A binder for this PF10387 family protein from Bacillota must cover a chemically mixed surface. The site consists mostly of strands, where greasy leucines, isoleucines and prolines sit among a histidine, a lysine and an aspartate, next to a short polar loop. The difficulty is to bury the nonpolar parts without leaving the polar groups short of partners.

Target sequence: MLQPKIIDVHPLPDYKLLLLFETGEKKIFDVSPYLRGAWYEKLKVASVFQTVHVSGSTVAWADGQDIAPHELYDNSTPV

Starting antibody Fv: VH: QITLKESGPTLVKPTQTLTLTCTVSGFSLSSEGVHWIRQPPGKALEWLGVIYSLGNKGYNAAFMSRLTITKDNSKNQVVLTMNNMDPVDTATYYCARSVRLSTYIGYWGQGTLVTVSS VL: DIQMTQSPSSLSASVGDRVTITCKASQDIYFLLAWYQQKPGKAPKLLIYDASKLHTGVPDRFSGSGYGTDFTFTISSLQPEDIATYFCQQDFYNQFTFGQGTKLEIK

The two are predicted to dock like this:
Amino acid sequence: MLQPKIIDVHPLPDYKLLLLFETGEKKIFDVSPYLRGAWYEKLKVASVFQTVHVSGSTVAWADGQDIAPHELYDNSTPV
Amino acid sequence: QITLKESGPTLVKPTQTLTLTCTVSGFSLSSEGVHWIRQPPGKALEWLGVIYSLGNKGYNAAFMSRLTITKDNSKNQVVLTMNNMDPVDTATYYCARSVRLSTYIGYWGQGTLVTVSS
Amino acid sequence: DIQMTQSPSSLSASVGDRVTITCKASQDIYFLLAWYQQKPGKAPKLLIYDASKLHTGVPDRFSGSGYGTDFTFTISSLQPEDIATYFCQQDFYNQFTFGQGTKLEIK
């Protein structure tokens, strides 16, 4: 199942991301539920969290963590 | 270089339909969206709506009952249609494009003044 | 609907002065605010985006700051070519809203 492509991301307080999709939709994604285990808990550090960027059809952080594209779209809420 | 240019009638009578064409150059309508924004003389800018690269649209709720935005990617044209024009709709109409990878408006056409009067 | 309120509505200053304009949003927009310059008879020009980032080619005498609802635009040393109307725009909500503008005159 394909979802709209993400074209921009902005980190917000409290482990949230503002996502912009090619449809013009802006959505808020809560990263908190994904901050489990040693690899993803690294994102709790503010300077690391702020490295988030668009990577292909998803977002990624500088160290290589990412989120599945369908989870970004399906589990985010409209602004 | 990125350019946008509005064209269409400069005088419209009340109740008539306004049709404006935005002709773009230096980018593809299949990869970027185009906004319509107007400015009544001496007043604030009003965002009217947008057509995105995939053809989906967003409209300002205040205008959505009489506003249609369409495009033809092969002609590099975006068309604004606004029904039932009234003298309060007298404004300079701009088409504009966001900055790459953002929604802020970084490229504006020169604008076209549309006067609505009998 | 979100409202953007600018202060002051007009301003007179001398060349070399520091000029400050404020913009207040009726709801939290985080950092998603832009500042534009519009000279008479011309299309607006983007100066600042994301509250504080300079758009390409904009002189560094222009700056912006703020987060949430209260935002500030500053010209550090006013130049004669800075005569214009300046306005803010929020881009957090899907309906783009512009401030009413601040006319800047040089005296």

Binder residues carry H: for the heavy chain or L: for the light chain, and unprefixed residues belong to the target. Numbering is sequential along each chain. Every structure and binding outcome here is a computer prediction, with designs ranked by a modelled interface score and nothing measured.

At the start, H:Tyr52, H:Leu54 and H:Asn56 meet the target from Glu22 to Gly24. L:Tyr30 lies against Leu12 and Pro13, L:Phe31 against His10, and L:Leu32 against Leu18. L:Phe92 covers Leu18, Ile28 and Val79, while L:Asp91 forms a salt bridge with Lys26.

## Mutant 1

Problem: How does H:N56Y/H:S102R, which enlarges side chains in CDR-H2 and CDR-H3, compare with the starting design?

Solution: The predicted effect is negative. H:Asn56 rests on Thr23 and hydrogen-bonds to its backbone, whereas H:Ser102 has no stable contact. The mutant cannot be placed reliably on the target. Losing the asparagine's hydrogen bond is a plausible cost, but either replacement could be responsible.

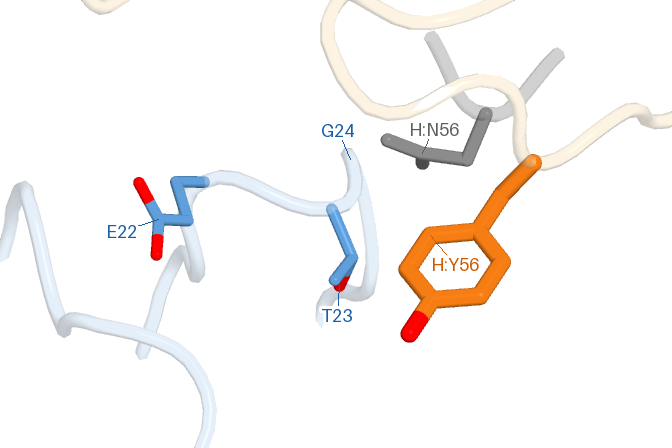
H:N56Y is shown near Glu22, Thr23 and Gly24, with the old side chain gray, the new one orange and target residues blue. Here and below, any dashes link polar atoms that lie close in one sampled model; a bond that most other predictions lack is treated as absent in the text.

## Mutant 2

Problem: What happens when H:Y52T trades a CDR-H2 ring for a small, branched alcohol?

Solution: The mutant comes out behind in the prediction, so the start remains the current lead. H:Tyr52 lies over Thr23 and Gly24, and with threonine the binding geometry becomes uncertain. Glycine leaves the backbone exposed, and a flat ring probably covers it better than a short branch.

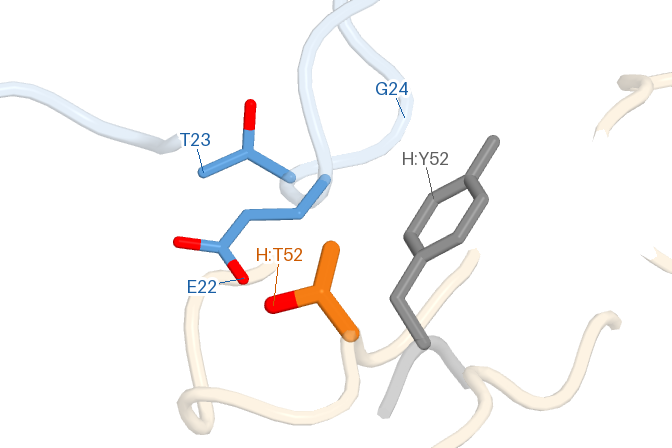
H:Y52T is shown beside target Glu22, Thr23 and Gly24.

## Mutant 3

Problem: H:L101N puts an amide in place of a hydrocarbon in CDR-H3. What is the effect?

Solution: It is a predicted gain, and this mutant becomes the current lead. The leucine only grazes Ile7 and Asp8, and the asparagine does likewise while also brushing Leu20. Elsewhere, L:Asn94 gains a hydrogen bond to the Lys26 backbone. An amide may suit the neighbourhood of charged Asp8 better, though the benefit could be indirect.

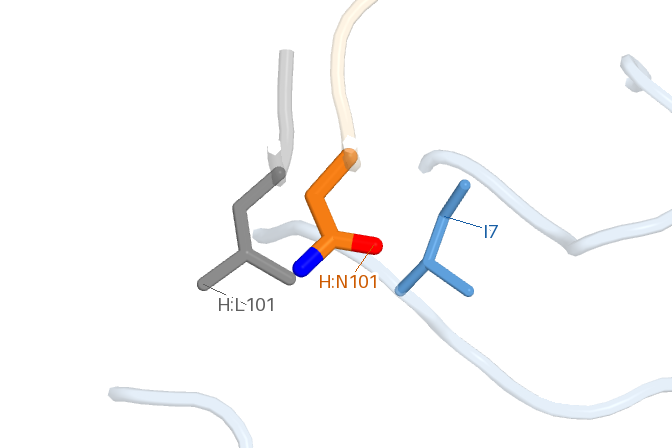
H:L101N is shown beside target Ile7.

## Mutant 4

Problem: How does H:Y52D/L:N94D fare, with new carboxylates in CDR-H2 and CDR-L3?

Solution: The predicted loss is large. In the current lead, H:Tyr52 covers Thr23 and Gly24, and L:Asn94 bonds to the Lys26 backbone. No dependable arrangement emerges for the mutant. Removing the ring, losing an amide donor and adding negative charge near Glu22 could all contribute.

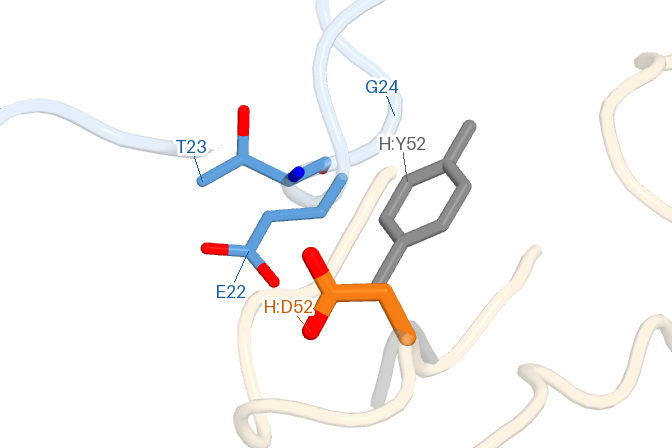
H:Y52D is shown near target Glu22, Thr23 and Gly24, with the mutant laid onto the earlier design's pose.

## Mutant 5

Problem: What does L:F31I do by turning an aromatic CDR-L1 residue aliphatic?

Solution: The predicted effect is about neutral, and the replacement is not kept. Phenylalanine presses against His10, which isoleucine hardly reaches. L:Leu32 picks up contact with His10, perhaps compensating, while L:Phe92 loses its contact with Ile28.

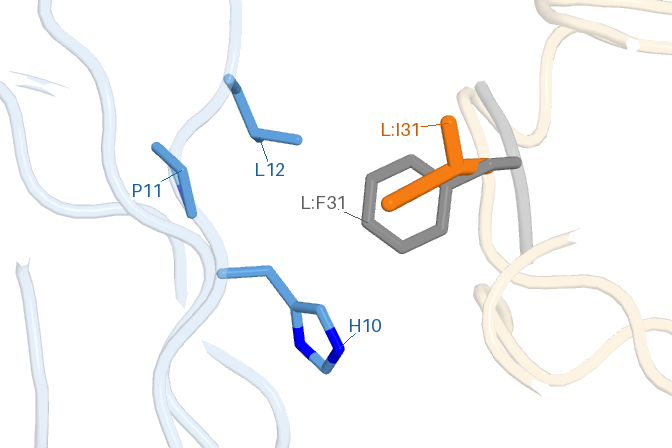
L:F31I is shown beside target His10, Pro11 and Leu12.

## Mutant 6

Problem: Where does H:Y52H, with its smaller and more polar ring, rank?

Solution: It is roughly level by the score, so tyrosine stays. Histidine still covers Thr23 and Gly24 and adds a hydrogen bond to the Thr23 backbone. L:Asn94 gains a backbone-to-backbone bond with Val79, but H:Asn56 stops packing against Thr23. Alongside the threonine result, this suggests that the ring matters more than tyrosine's hydroxyl.

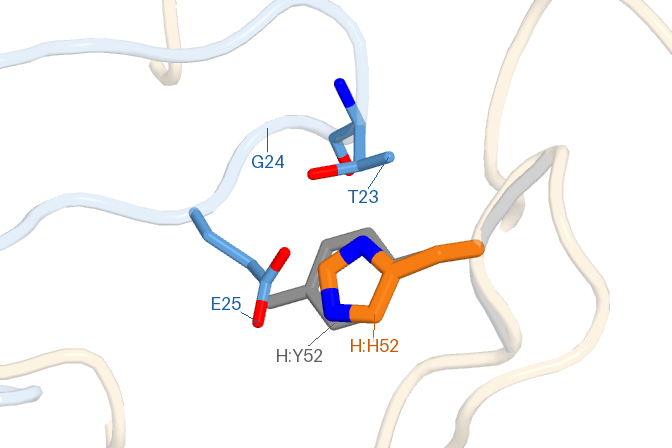
H:Y52H is shown near target Thr23, Gly24 and Glu25, with the old binder laid onto the new pose.

## Mutant 7

Problem: L:Y30W enlarges an aromatic side chain in CDR-L1. What follows?

Solution: This mutant is far inferior by the score. L:Tyr30 sits against Leu12 and Pro13, and aromatic faces often pair well with proline. With tryptophan, the model finds no convincing placement. The indole may be too bulky, but there are no reliable new contacts to confirm this.

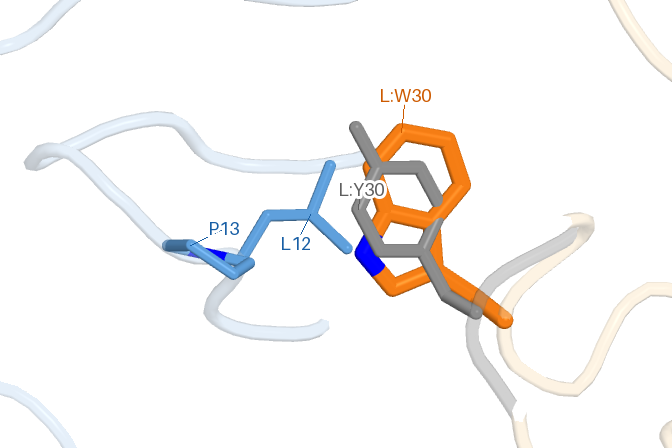
L:Y30W is shown beside target Leu12 and Pro13.

## Mutant 8

Problem: What comes of placing small hydroxyl side chains in CDR-H2 with H:L54S/H:N56T?

Solution: The result is a predicted loss. H:Leu54 leans on Glu22, and H:Asn56 holds Thr23 by packing and a hydrogen bond. In their place, serine merely skims Thr23 and Glu25, and threonine skims Glu25. They seem too short to keep the original contacts, although their separate costs are unknown.

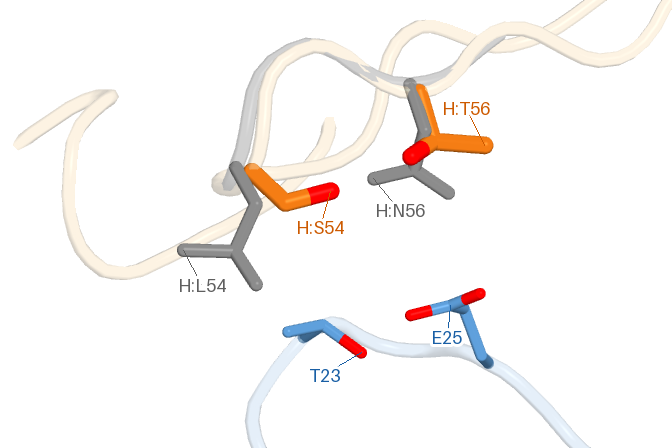
H:L54S/H:N56T is shown near target Thr23 and Glu25, with the old binder laid onto the new pose.

## Mutant 9

Problem: H:N101M/L:L32H makes CDR-H3 less polar and CDR-L1 more so. How does it compare?

Solution: It comes out far behind in the prediction. H:Asn101 has only glancing contacts with Ile7, Asp8 and Leu20, while L:Leu32 makes a nonpolar contact with Leu18. The mutant's position on the target is unresolved. A polar imidazole may suit Leu18 poorly, but the pair also removes the favorable asparagine.

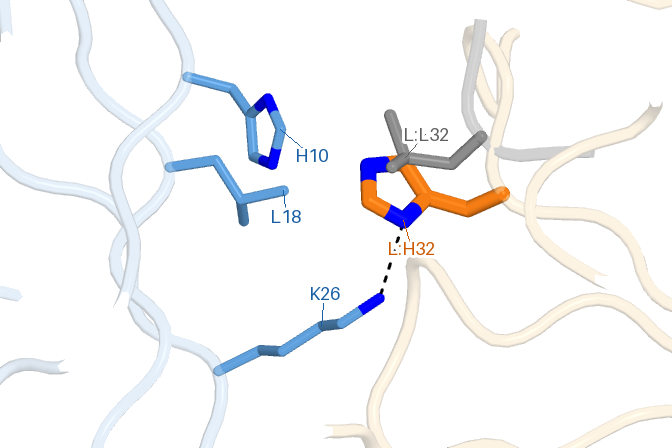
L:L32H is shown beside target His10, Leu18 and Lys26.

## Mutant 10

Problem: What is the effect of an indole in CDR-H2, introduced by H:Y52W?

Solution: The mutant is superior by the score and becomes the current lead, retaining H:L101N. Tryptophan covers Thr23 and Gly24 as tyrosine does, and neighbouring H:Ser53 gains a hydrogen bond to the Glu22 backbone. A broader flat face probably fits this stretch well, consistent with histidine being tolerated and threonine falling behind.

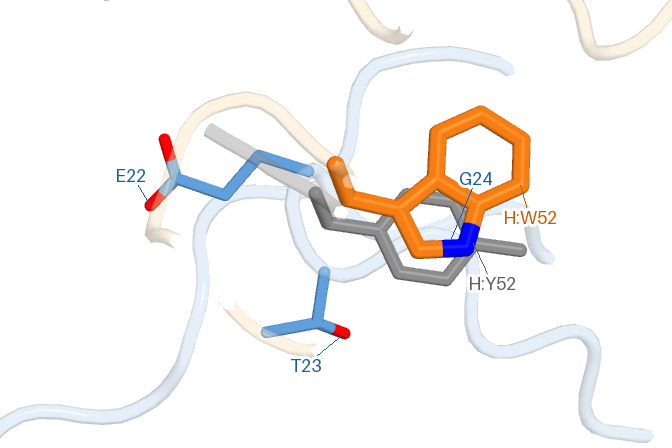
H:Y52W is shown beside target Glu22, Thr23 and Gly24.

## Mutant 11

Problem: L:L32I moves the branch point of a CDR-L1 side chain. How does the ranking respond?

Solution: The prediction is essentially unchanged, and leucine is retained. Both isomers pack against Leu18, which suggests that either aliphatic shape serves. The bond from H:Ser53 to Glu22 and the packing of H:Thr103 against Lys26 both disappear without an evident penalty.

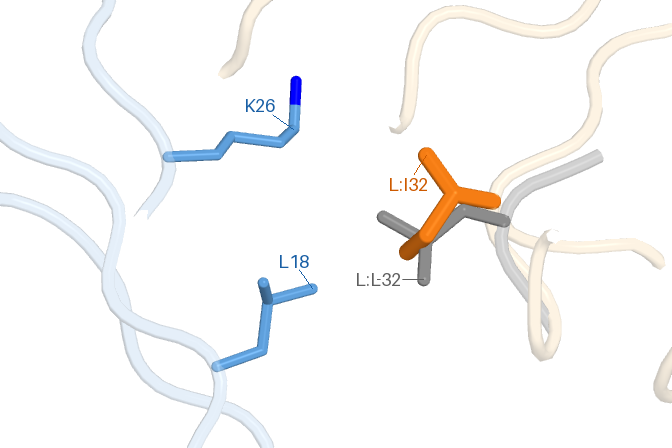
L:L32I is shown beside target Leu18 and Lys26.

## Mutant 12

Problem: How does H:N101S/L:F31L fare, with smaller side chains in CDR-H3 and CDR-L1?

Solution: Its predicted effect is negative. Serine keeps asparagine's faint contacts with Ile7, Asp8 and Leu20, but leucine only brushes His10, where phenylalanine packs. H:Thr103 also loses its packing against Lys26. Since isoleucine at L:31 loosens the His10 contact at no clear cost, that change alone is an incomplete explanation.

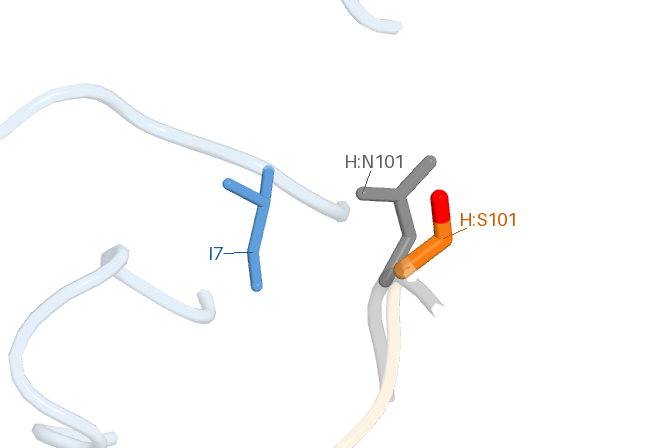
H:N101S is shown beside target Ile7.

## Mutant 13

Problem: What happens when L:F31W widens the ring at this CDR-L1 position?

Solution: There is a large predicted loss. Tryptophan keeps phenylalanine's contact with His10 and adds one with Leu12, so the contacts do not explain the result. Touching more of the target need not mean a better fit.

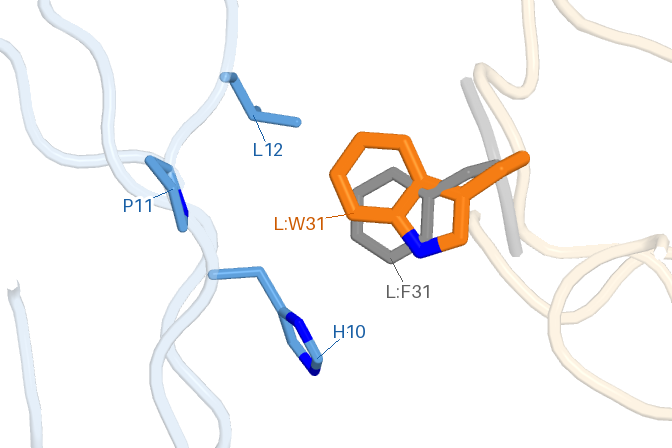
L:F31W is shown beside target His10, Pro11 and Leu12.

## Mutant 14

Problem: Where does L:F31T rank, with a small polar residue at the same position?

Solution: It is inferior to the current lead by the score. Phenylalanine's packing against His10 is gone, and threonine makes no lasting target contact. It probably offers too little reach and nonpolar surface.

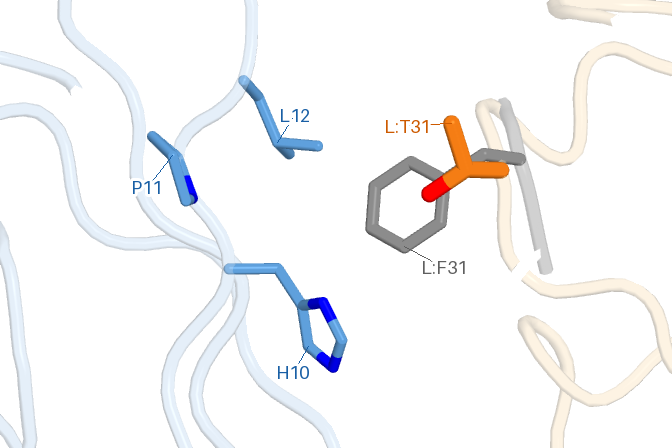
L:F31T is shown beside target His10, Pro11 and Leu12.

## Mutant 15

Problem: L:F31M/L:Y93T exchanges aromatic residues in CDR-L1 and CDR-L3 for a thioether and an alcohol. What is the outcome?

Solution: The mutant comes out far ahead in the prediction, and both replacements are kept. Methionine preserves the packing against His10. L:Tyr93 only grazes Val79, and its replacement grazes Lys26 and Val79. Elsewhere, L:Asp50 now packs against His10 and hydrogen-bonds to it, and L:Asn94 bonds to the Gly24 backbone, while H:Ser53 loses its bond to Glu22. A flexible methionine and a smaller threonine may let the light chain settle into these polar contacts, but neither can be credited alone.

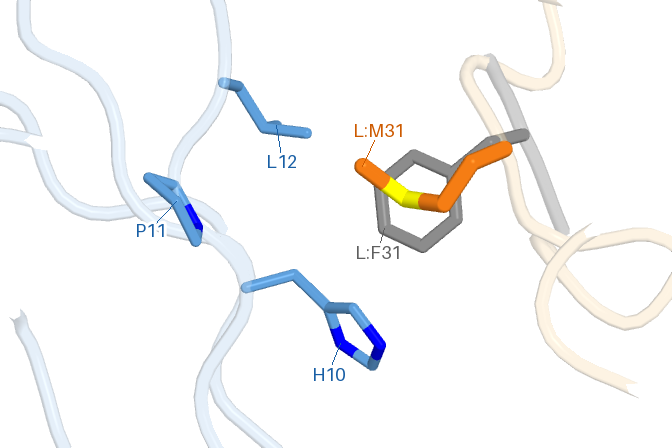
L:F31M is shown beside target His10, Pro11 and Leu12.

## What the target favors

The best design overall is H:Y52W/H:L101N/L:F31M/L:Y93T, which is far superior to the start by the score and has a confidently modelled interface.

Final sequence: VH: QITLKESGPTLVKPTQTLTLTCTVSGFSLSSEGVHWIRQPPGKALEWLGVIWSLGNKGYNAAFMSRLTITKDNSKNQVVLTMNNMDPVDTATYYCARSVRNSTYIGYWGQGTLVTVSS VL: DIQMTQSPSSLSASVGDRVTITCKASQDIYMLLAWYQQKPGKAPKLLIYDASKLHTGVPDRFSGSGYGTDFTFTISSLQPEDIATYFCQQDFTNQFTFGQGTKLEIK

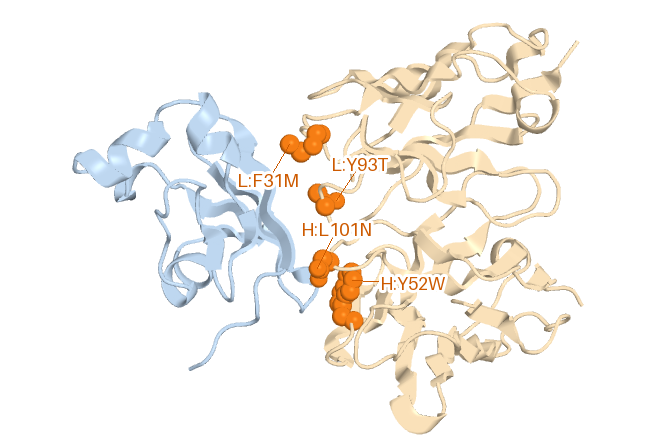
The final complex is shown with the target pale blue, the binder pale orange and the side chains that differ from the start as orange spheres.

On the heavy chain, the predictions favor a flat ring at H:52 over Thr23 and Gly24, with tryptophan the best of those tried. Beside it, they favor keeping H:Leu54 against Glu22 and the H:Asn56 amide bonded to the Thr23 backbone. At H:101, asparagine is preferred to leucine and packs against Ile7 in the final model.

On the light chain, they favor tyrosine at L:30 against Leu12 and Pro13, and an aliphatic residue at L:32 against Leu18. His10 is best met by a medium-sized nonpolar side chain at L:31, especially methionine accompanied by L:Thr93. The final model also has L:Asp50 bonding to His10, L:Phe92 covering Leu18, Ile28 and Val79, and L:Asp91, L:Asn94 and H:Thr103 giving Lys26 its polar partners, though none of these is varied alone.

The predictions argue against tryptophan at L:30 or L:31 and threonine at H:52 or L:31. With less certainty, because the evidence comes from paired replacements, they also discourage acids at H:52 and L:94, histidine at L:32, and small hydroxyl side chains at H:54 and H:56.